# Side-chain changes in a nanobody against an Asp23/Gls24 family protein

The target was an Asp23/Gls24 family envelope stress response protein from Actinokineospora.

Target sequence: MSPEDRGTLTIAPSVVRRVAERAADSTPGAARTAGALGMGRHGAAADVDGDGPQVRLRVELALRYPAELRSVAAAVRARVADEVERITGYQVRRVEVVVTGLVAPTGKRVE

Starting nanobody, numbered sequentially along the chain: DVQLQASGGGSVQAGGSLRLSCVASQNISSFASIGWYRQVPGSQRERVALIYGDNPDYAGSVEGRFTISRDNAKNSIYLQMNNLKPEDSAVYYCRARDEDPYWGQGTQVTVSS

The two are predicted to dock like this:
Amino acid sequence: MSPEDRGTLTIAPSVVRRVAERAADSTPGAARTAGALGMGRHGAAADVDGDGPQVRLRVELALRYPAELRSVAAAVRARVADEVERITGYQVRRVEVVVTGLVAPTGKRVE
Amino acid sequence: DVQLQASGGGSVQAGGSLRLSCVASQNISSFASIGWYRQVPGSQRERVALIYGDNPDYAGSVEGRFTISRDNAKNSIYLQMNNLKPEDSAVYYCRARDEDPYWGQGTQVTVSS
Repeated sequence: MSPEDRGTLTIAPSVVRRVAERAADSTPGAARTAGALGMGRHGAAADVDGDGPQVRLRVELALRYPAELRSVAAAVRARVADEVERITGYQVRRVEVVVTGLVAPTGKRVE
Repeated sequence: DVQLQASGGGSVQAGGSLRLSCVASQNISSFASIGWYRQVPGSQRERVALIYGDNPDYAGSVEGRFTISRDNAKNSIYLQMNNLKPEDSAVYYCRARDEDPYWGQGTQVTVSS
């Protein structure tokens, strides 16, 4: 058996990356950087090593402050792994989470 | 070595309710995620509801009908299943995850028309 596995779909790293970024951004505690200066991405950024059936991921994102950084980072790690595995069928060997910044809460004020 | 014991399955008619429980042998707050999957014979296990940190995440097919909750003092998680449908019939598994997943023994849920 296994000829089906040898002829199966190869998923482009850009697709895997996008899945990982969306999963990270959907994790409570994840922050998007607000930036009138930024014209690029304002959410999580992912890098993918490998093109299947096993991949390693590195995810960079900001977190909302105050936050339990270890707890939120662990939640990002688990959610990213779960979603990439579910959508692509790949095995995620590792997810490295890098906290690149902290975003303070912004309250609206009554004028 | 993580042990997870699921219970609370049974048979109900469509529209009925069940509550599943899962007791862990370790502190459940130490896992990055914990929750429920289900499996119909011949299919792969599918996500039902997971808690990532303090935040629940539901499969679309159960959102609004199922509620996951956690009691850290009892080392337990629960799945309240309301408005059950025949397509909810499955073996339900408790899962905890850091890097690798740990699975409990399943509990059967059967929903008849």

All structures and effects on binding were computed predictions rather than measurements.

## 1. Glycine 53 to tyrosine and arginine 95 to tryptophan

Changing binder glycine 53 to tyrosine and arginine 95 to tryptophan made the modelled interaction far weaker than that of the starting nanobody, the initial template. Gly53 in CDR2 had grazed target Ser71 and Ala75, while Arg95 in CDR3 had formed a salt bridge with target Asp82. The new design could not be placed reliably. Losing the bridge was a plausible cause, although the changes were not tested separately.

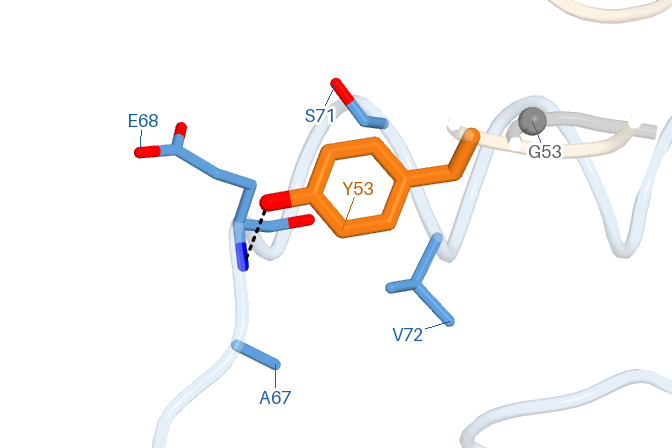
Glycine 53 to tyrosine, with the old side chain gray, the new one orange, and target Ala67, Glu68, Ser71 and Val72 blue. These views use one predicted model apiece and draw its polar contacts as dashes; the discussion ignores those that don't recur across predictions.

## 2. Tyrosine 52 to serine

With tyrosine 52 changed to serine, the nanobody was predicted to bind far worse. In the template, this CDR2 tyrosine lay against Ala75, Ala78, Arg79 and Asp82 of a target helix and hydrogen-bonded to Asp82. No dependable complex emerged with serine, which retained a hydroxyl but probably lacked the reach and surface to replace the ring.

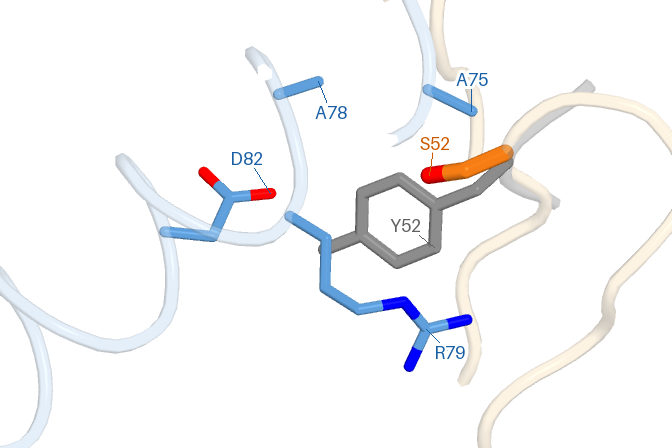
Tyrosine 52 to serine, overlaid on the template's pose beside target Ala75, Ala78, Arg79 and Asp82.

## 3. Alanine 32 to tyrosine

The change of alanine 32 to tyrosine scored far below the template. Ala32 in CDR1 had rested against target Ala74, whereas the tyrosine design had no well-defined position. A close fit between two alanines probably left little room for an aromatic ring.

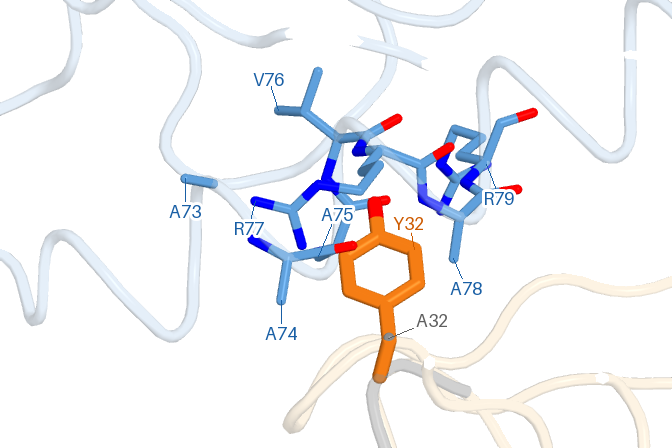
Alanine 32 to tyrosine, superimposed on the template's pose with target residues Ala73 to Arg79.

## 4. Tyrosine 52 to glutamate

Predicted binding fell sharply on changing tyrosine 52 to glutamate. No trustworthy contacts replaced the ring's packing and hydrogen bond. Although glutamate could in principle pair with target Arg79, it offered less nonpolar surface and may have been repelled by target Asp82.

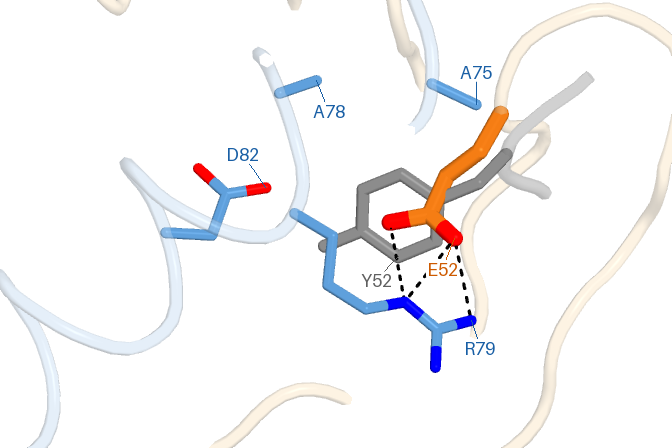
Tyrosine 52 to glutamate, with target Ala75, Ala78, Arg79 and Asp82.

## 5. Tyrosine 52 to tryptophan

Changing tyrosine 52 to tryptophan greatly weakened the modelled interaction. The binding geometry became uncertain, so an aromatic side chain alone appeared insufficient. The broader indole may have fitted the helix poorly, and it lacked tyrosine's hydroxyl for bonding to target Asp82.

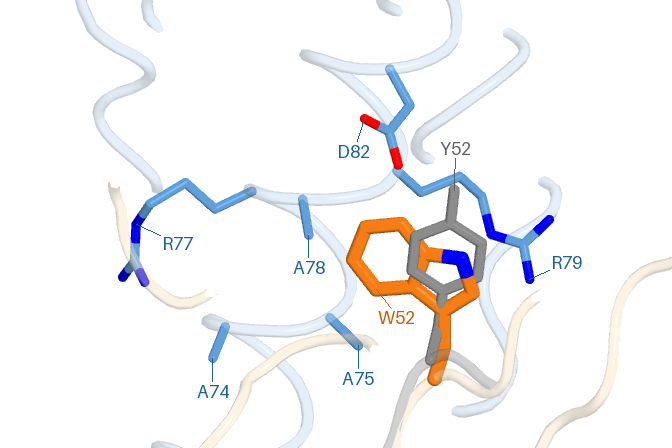
Tyrosine 52 to tryptophan, laid over the template's pose near target Ala75, Ala78, Arg79 and Asp82.

## 6. Leucine 50 to tryptophan and tyrosine 52 to glutamate

A design combining leucine 50 to tryptophan with tyrosine 52 to glutamate scored far below the template. Leu50 in CDR2 had only brushed target Asp82, and neither new side chain could be assigned reliable contacts. Because the glutamate had already been very damaging alone, the effect of the tryptophan remained unknown.

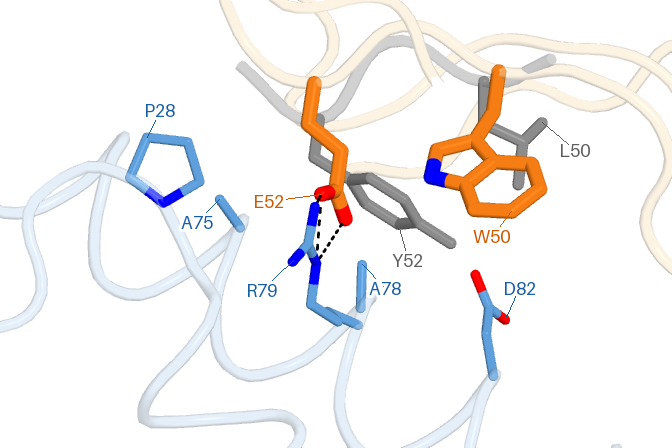
Leucine 50 to tryptophan and tyrosine 52 to glutamate, with target Pro28, Ala75, Ala78, Arg79 and Asp82.

## 7. Serine 33 to valine and aspartate 57 to serine

Together, serine 33 to valine and aspartate 57 to serine gave much worse predicted binding. Ser33 in CDR1 had lightly touched target Ala78 and Asp82, and Asp57 in CDR2 had made a salt bridge with target Arg79. The resulting complex was poorly defined. Crowding by the branched valine, loss of the charge pair, or both could have been responsible.

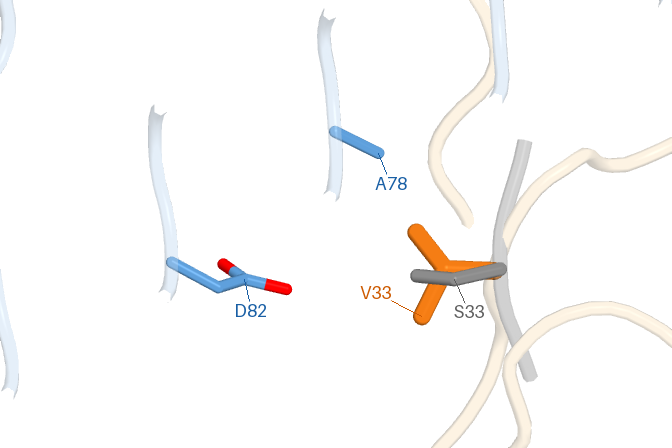
Serine 33 to valine, beside target Ala78 and Asp82.

## 8. Asparagine 55 to aspartate and arginine 97 to valine

The modelled interaction became far weaker on changing asparagine 55 to aspartate and arginine 97 to valine. Asn55 in CDR2 had leaned on Pro28 in a target loop, while Arg97 in CDR3 had formed salt bridges with target Asp82 and Glu85. No convincing arrangement remained. Valine could not replace those bridges, which offered a likely explanation without excluding a contribution from the aspartate.

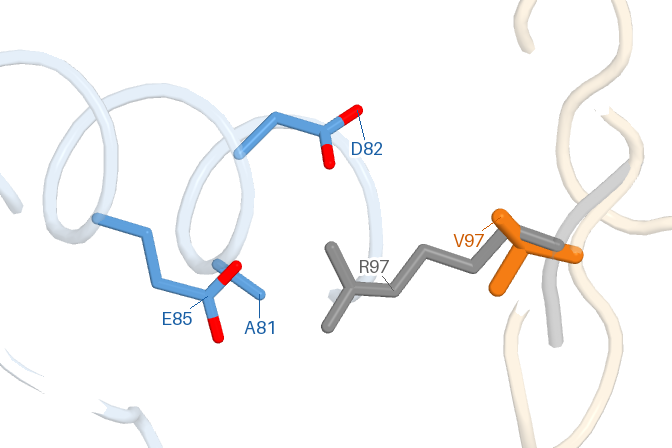
Arginine 97 to valine, overlaid on the template's pose with target Ala81, Asp82 and Glu85.

## 9. Serine 33 to isoleucine

Changing serine 33 to isoleucine produced a design predicted to bind far worse. Serine's slight contact with target Ala78 and Asp82 gave way to an uncertain placement of the whole nanobody. This suggested that the space was too tight for a branched side chain.

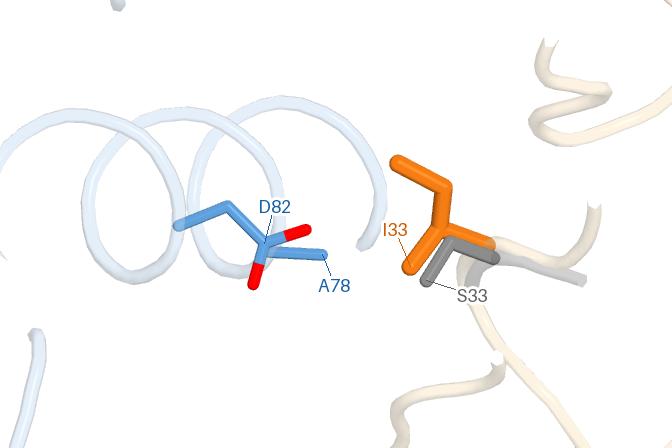
Serine 33 to isoleucine, with target Ala78 and Asp82.

## 10. Arginine 97 to leucine

The single change of arginine 97 to leucine scored far below the template. The salt bridges to target Asp82 and Glu85 were no longer possible, and no reliable complex was obtained. A hydrocarbon side chain appeared ill suited to this acidic patch.

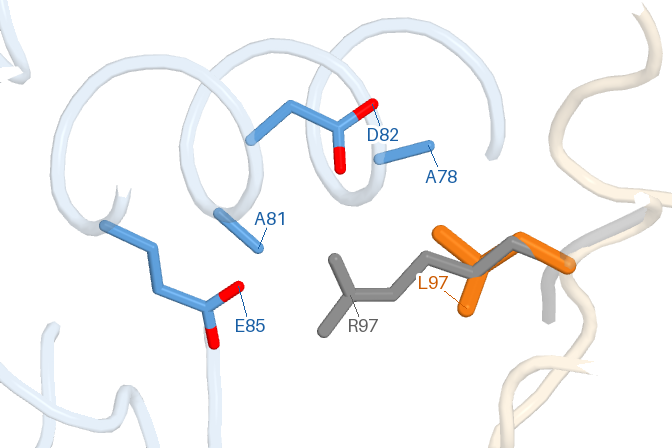
Arginine 97 to leucine, superimposed on the template's pose near target Ala78, Ala81, Asp82 and Glu85.

## 11. Aspartate 57 to alanine

With aspartate 57 changed to alanine, the design was predicted to bind worse. The salt bridge to target Arg79 disappeared, and Ala57 made no consistent contact. Binder framework residue Arg47 gained a bridge to target Glu83, but this apparently did not compensate. The starting nanobody remained the template.

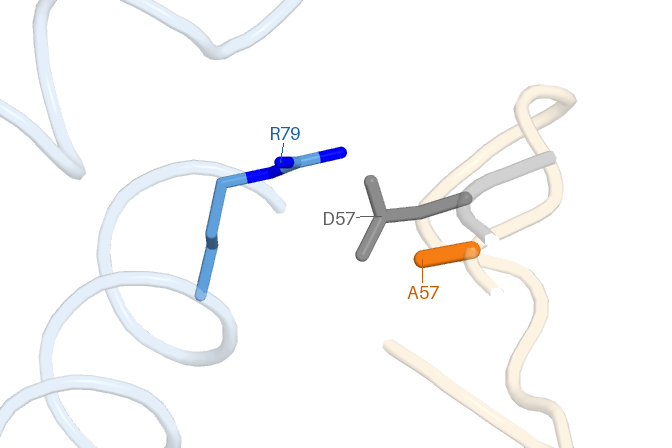
Aspartate 57 to alanine, beside target Arg79.

## 12. Serine 33 to alanine

Changing serine 33 to alanine strengthened the modelled interaction, and this design became the template. Ala33 kept the faint contact with target Ala78 and lost that with Asp82, so the contacts alone did not explain the gain. Given the poor results of the valine and isoleucine designs, a small side chain seemed preferable, and removing the hydroxyl may have spared the cost of burying a polar group.

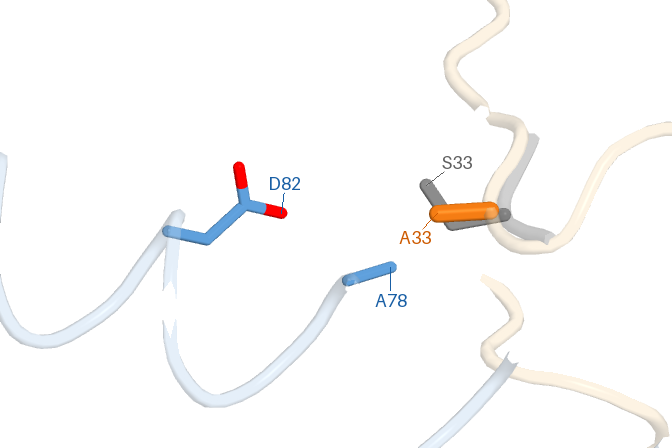
Serine 33 to alanine, with target Ala78 and Asp82.

## 13. Isoleucine 34 to threonine, glycine 53 to leucine and asparagine 55 to lysine

The combination of isoleucine 34 to threonine, glycine 53 to leucine and asparagine 55 to lysine scored above the Ala33 template, and all three changes were carried forward. Where Gly53 had merely skimmed target Ala75, Leu53 nestled against Pro28, Ser71, Val72 and Ala75. Lys55 preserved asparagine's packing against target Pro28, and binder position 34 had no persistent target contact before or after. Leucine's coverage of a largely nonpolar patch was the most visible explanation, but its contribution was not isolated.

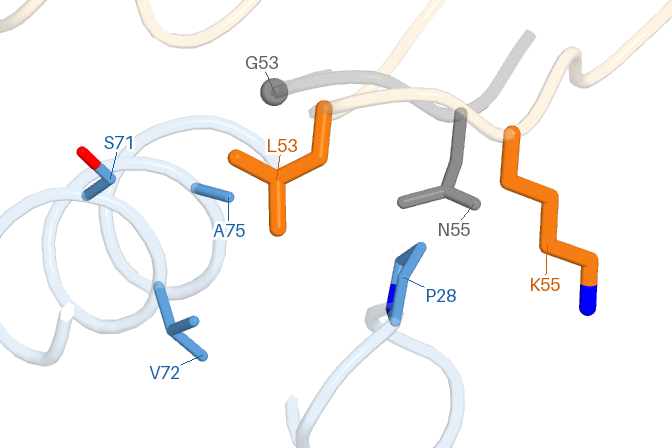
Glycine 53 to leucine and asparagine 55 to lysine, with target Pro28, Ser71, Val72 and Ala75.

## 14. Arginine 97 to asparagine

Changing arginine 97 to asparagine made predicted binding far worse than in the updated template. Arginine had still bridged target Asp82 and Glu85, whereas the asparagine design had no clear binding mode. A short, neutral polar group thus fared poorly, as leucine had, pointing to a need for positive charge, length or both.

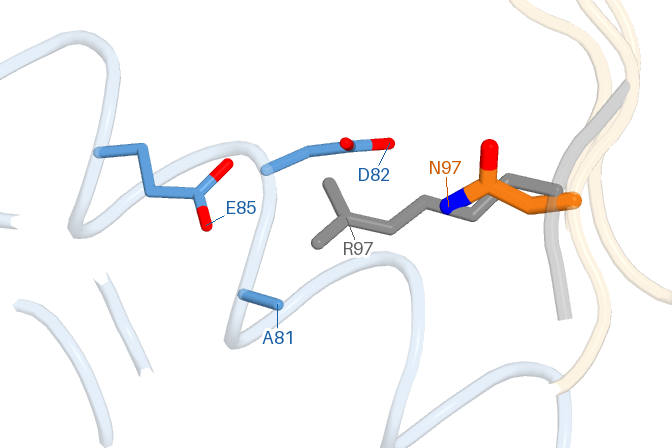
Arginine 97 to asparagine, laid over the template's pose beside target Ala81, Asp82 and Glu85.

## 15. Leucine 50 to isoleucine and arginine 97 to lysine

A design with leucine 50 changed to isoleucine and arginine 97 to lysine was predicted to bind better and became the template. Ile50, like leucine, only grazed target Asp82. Lys97 kept the salt bridge to target Asp82, lost that to Glu85 and settled against Ala78. Elsewhere, binder Glu99 gained a bridge to target Arg77. A long, positive side chain reaching Asp82 therefore seemed more important than the Glu85 contact, although neither change could be credited alone.

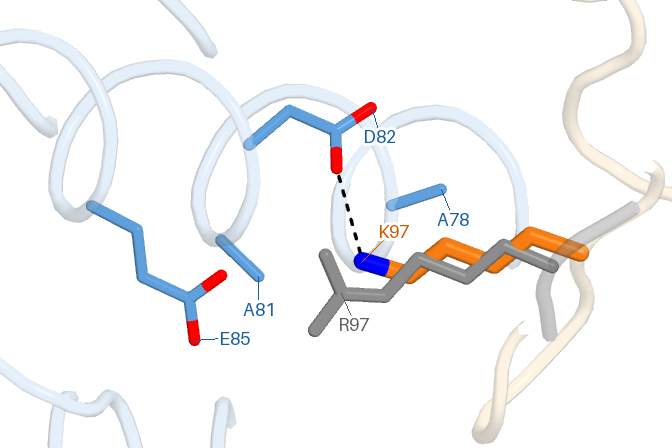
Arginine 97 to lysine, with target Ala78, Ala81, Asp82 and Glu85.

## 16. Lysine 55 to leucine and aspartate 57 to lysine

Changing lysine 55 to leucine and aspartate 57 to lysine left the modelled interaction much weaker, and neither change was kept. Leu55 still lay against target Pro28. Lys57 pressed against target Arg79, placing two positive charges together where a salt bridge had been. Repulsion and loss of the bridge were the likelier causes, consistent with the decline seen with Ala57, though the leucine may also have contributed.

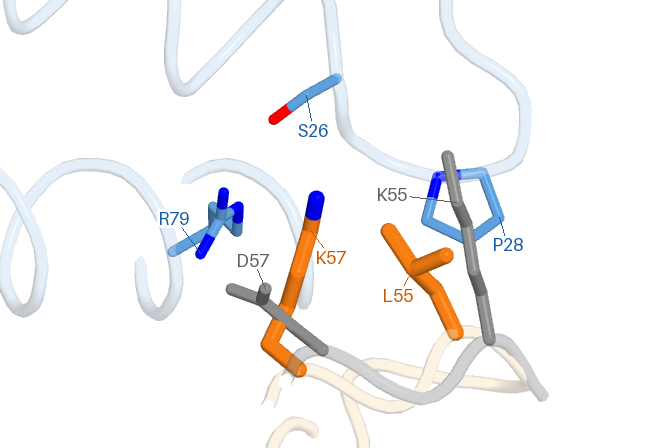
Aspartate 57 to lysine and lysine 55 to leucine, with target Ser26, Pro28 and Arg79.

## The resulting nanobody and the target's preferences

Design 15 was the best overall and was predicted to bind far better than the starting nanobody, with a confidently modelled interface. Its changed residues were Ala33, Thr34, Ile50, Leu53, Lys55 and Lys97.

Final sequence: DVQLQASGGGSVQAGGSLRLSCVASQNISSFAATGWYRQVPGSQRERVAIIYLDKPDYAGSVEGRFTISRDNAKNSIYLQMNNLKPEDSAVYYCRAKDEDPYWGQGTQVTVSS

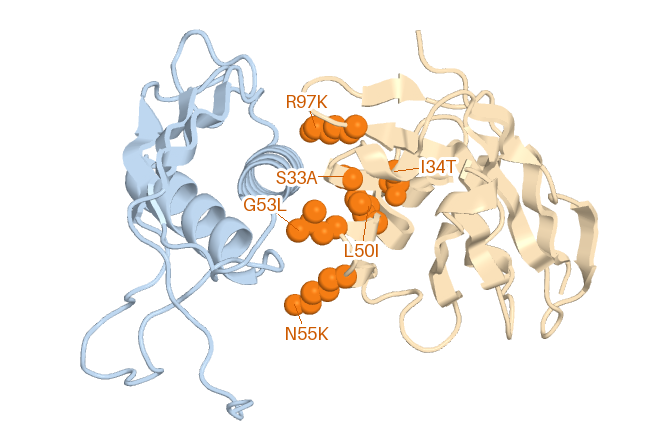
The final complex, with the target pale blue, the binder pale orange and side chains differing from the start as orange spheres.

The predictions favored a binder organized around target Asp82, which received a hydrogen bond from Tyr52 and salt bridges from Arg95 and Lys97. Tyrosine outperformed every replacement tried at binder position 52, and position 97 suited a long, positive side chain. Binder Asp57 and Glu99 supplied negative partners for target Arg79 and Arg77, respectively. Small residues were preferred at binder positions 32 and 33, against the helix's alanines, while the best designs covered the target's Pro28 and Val72 patch with Leu53.

The predictions argued against bulk at binder positions 32 and 33, neutral residues at 97, and removing or reversing the charge at 57. Some like charges were tolerated, since binder Arg47 remained near target Arg86 and binder Asp57 near target Glu83, but every design that gave up a salt bridge to target Asp82 or Arg79 scored below its template.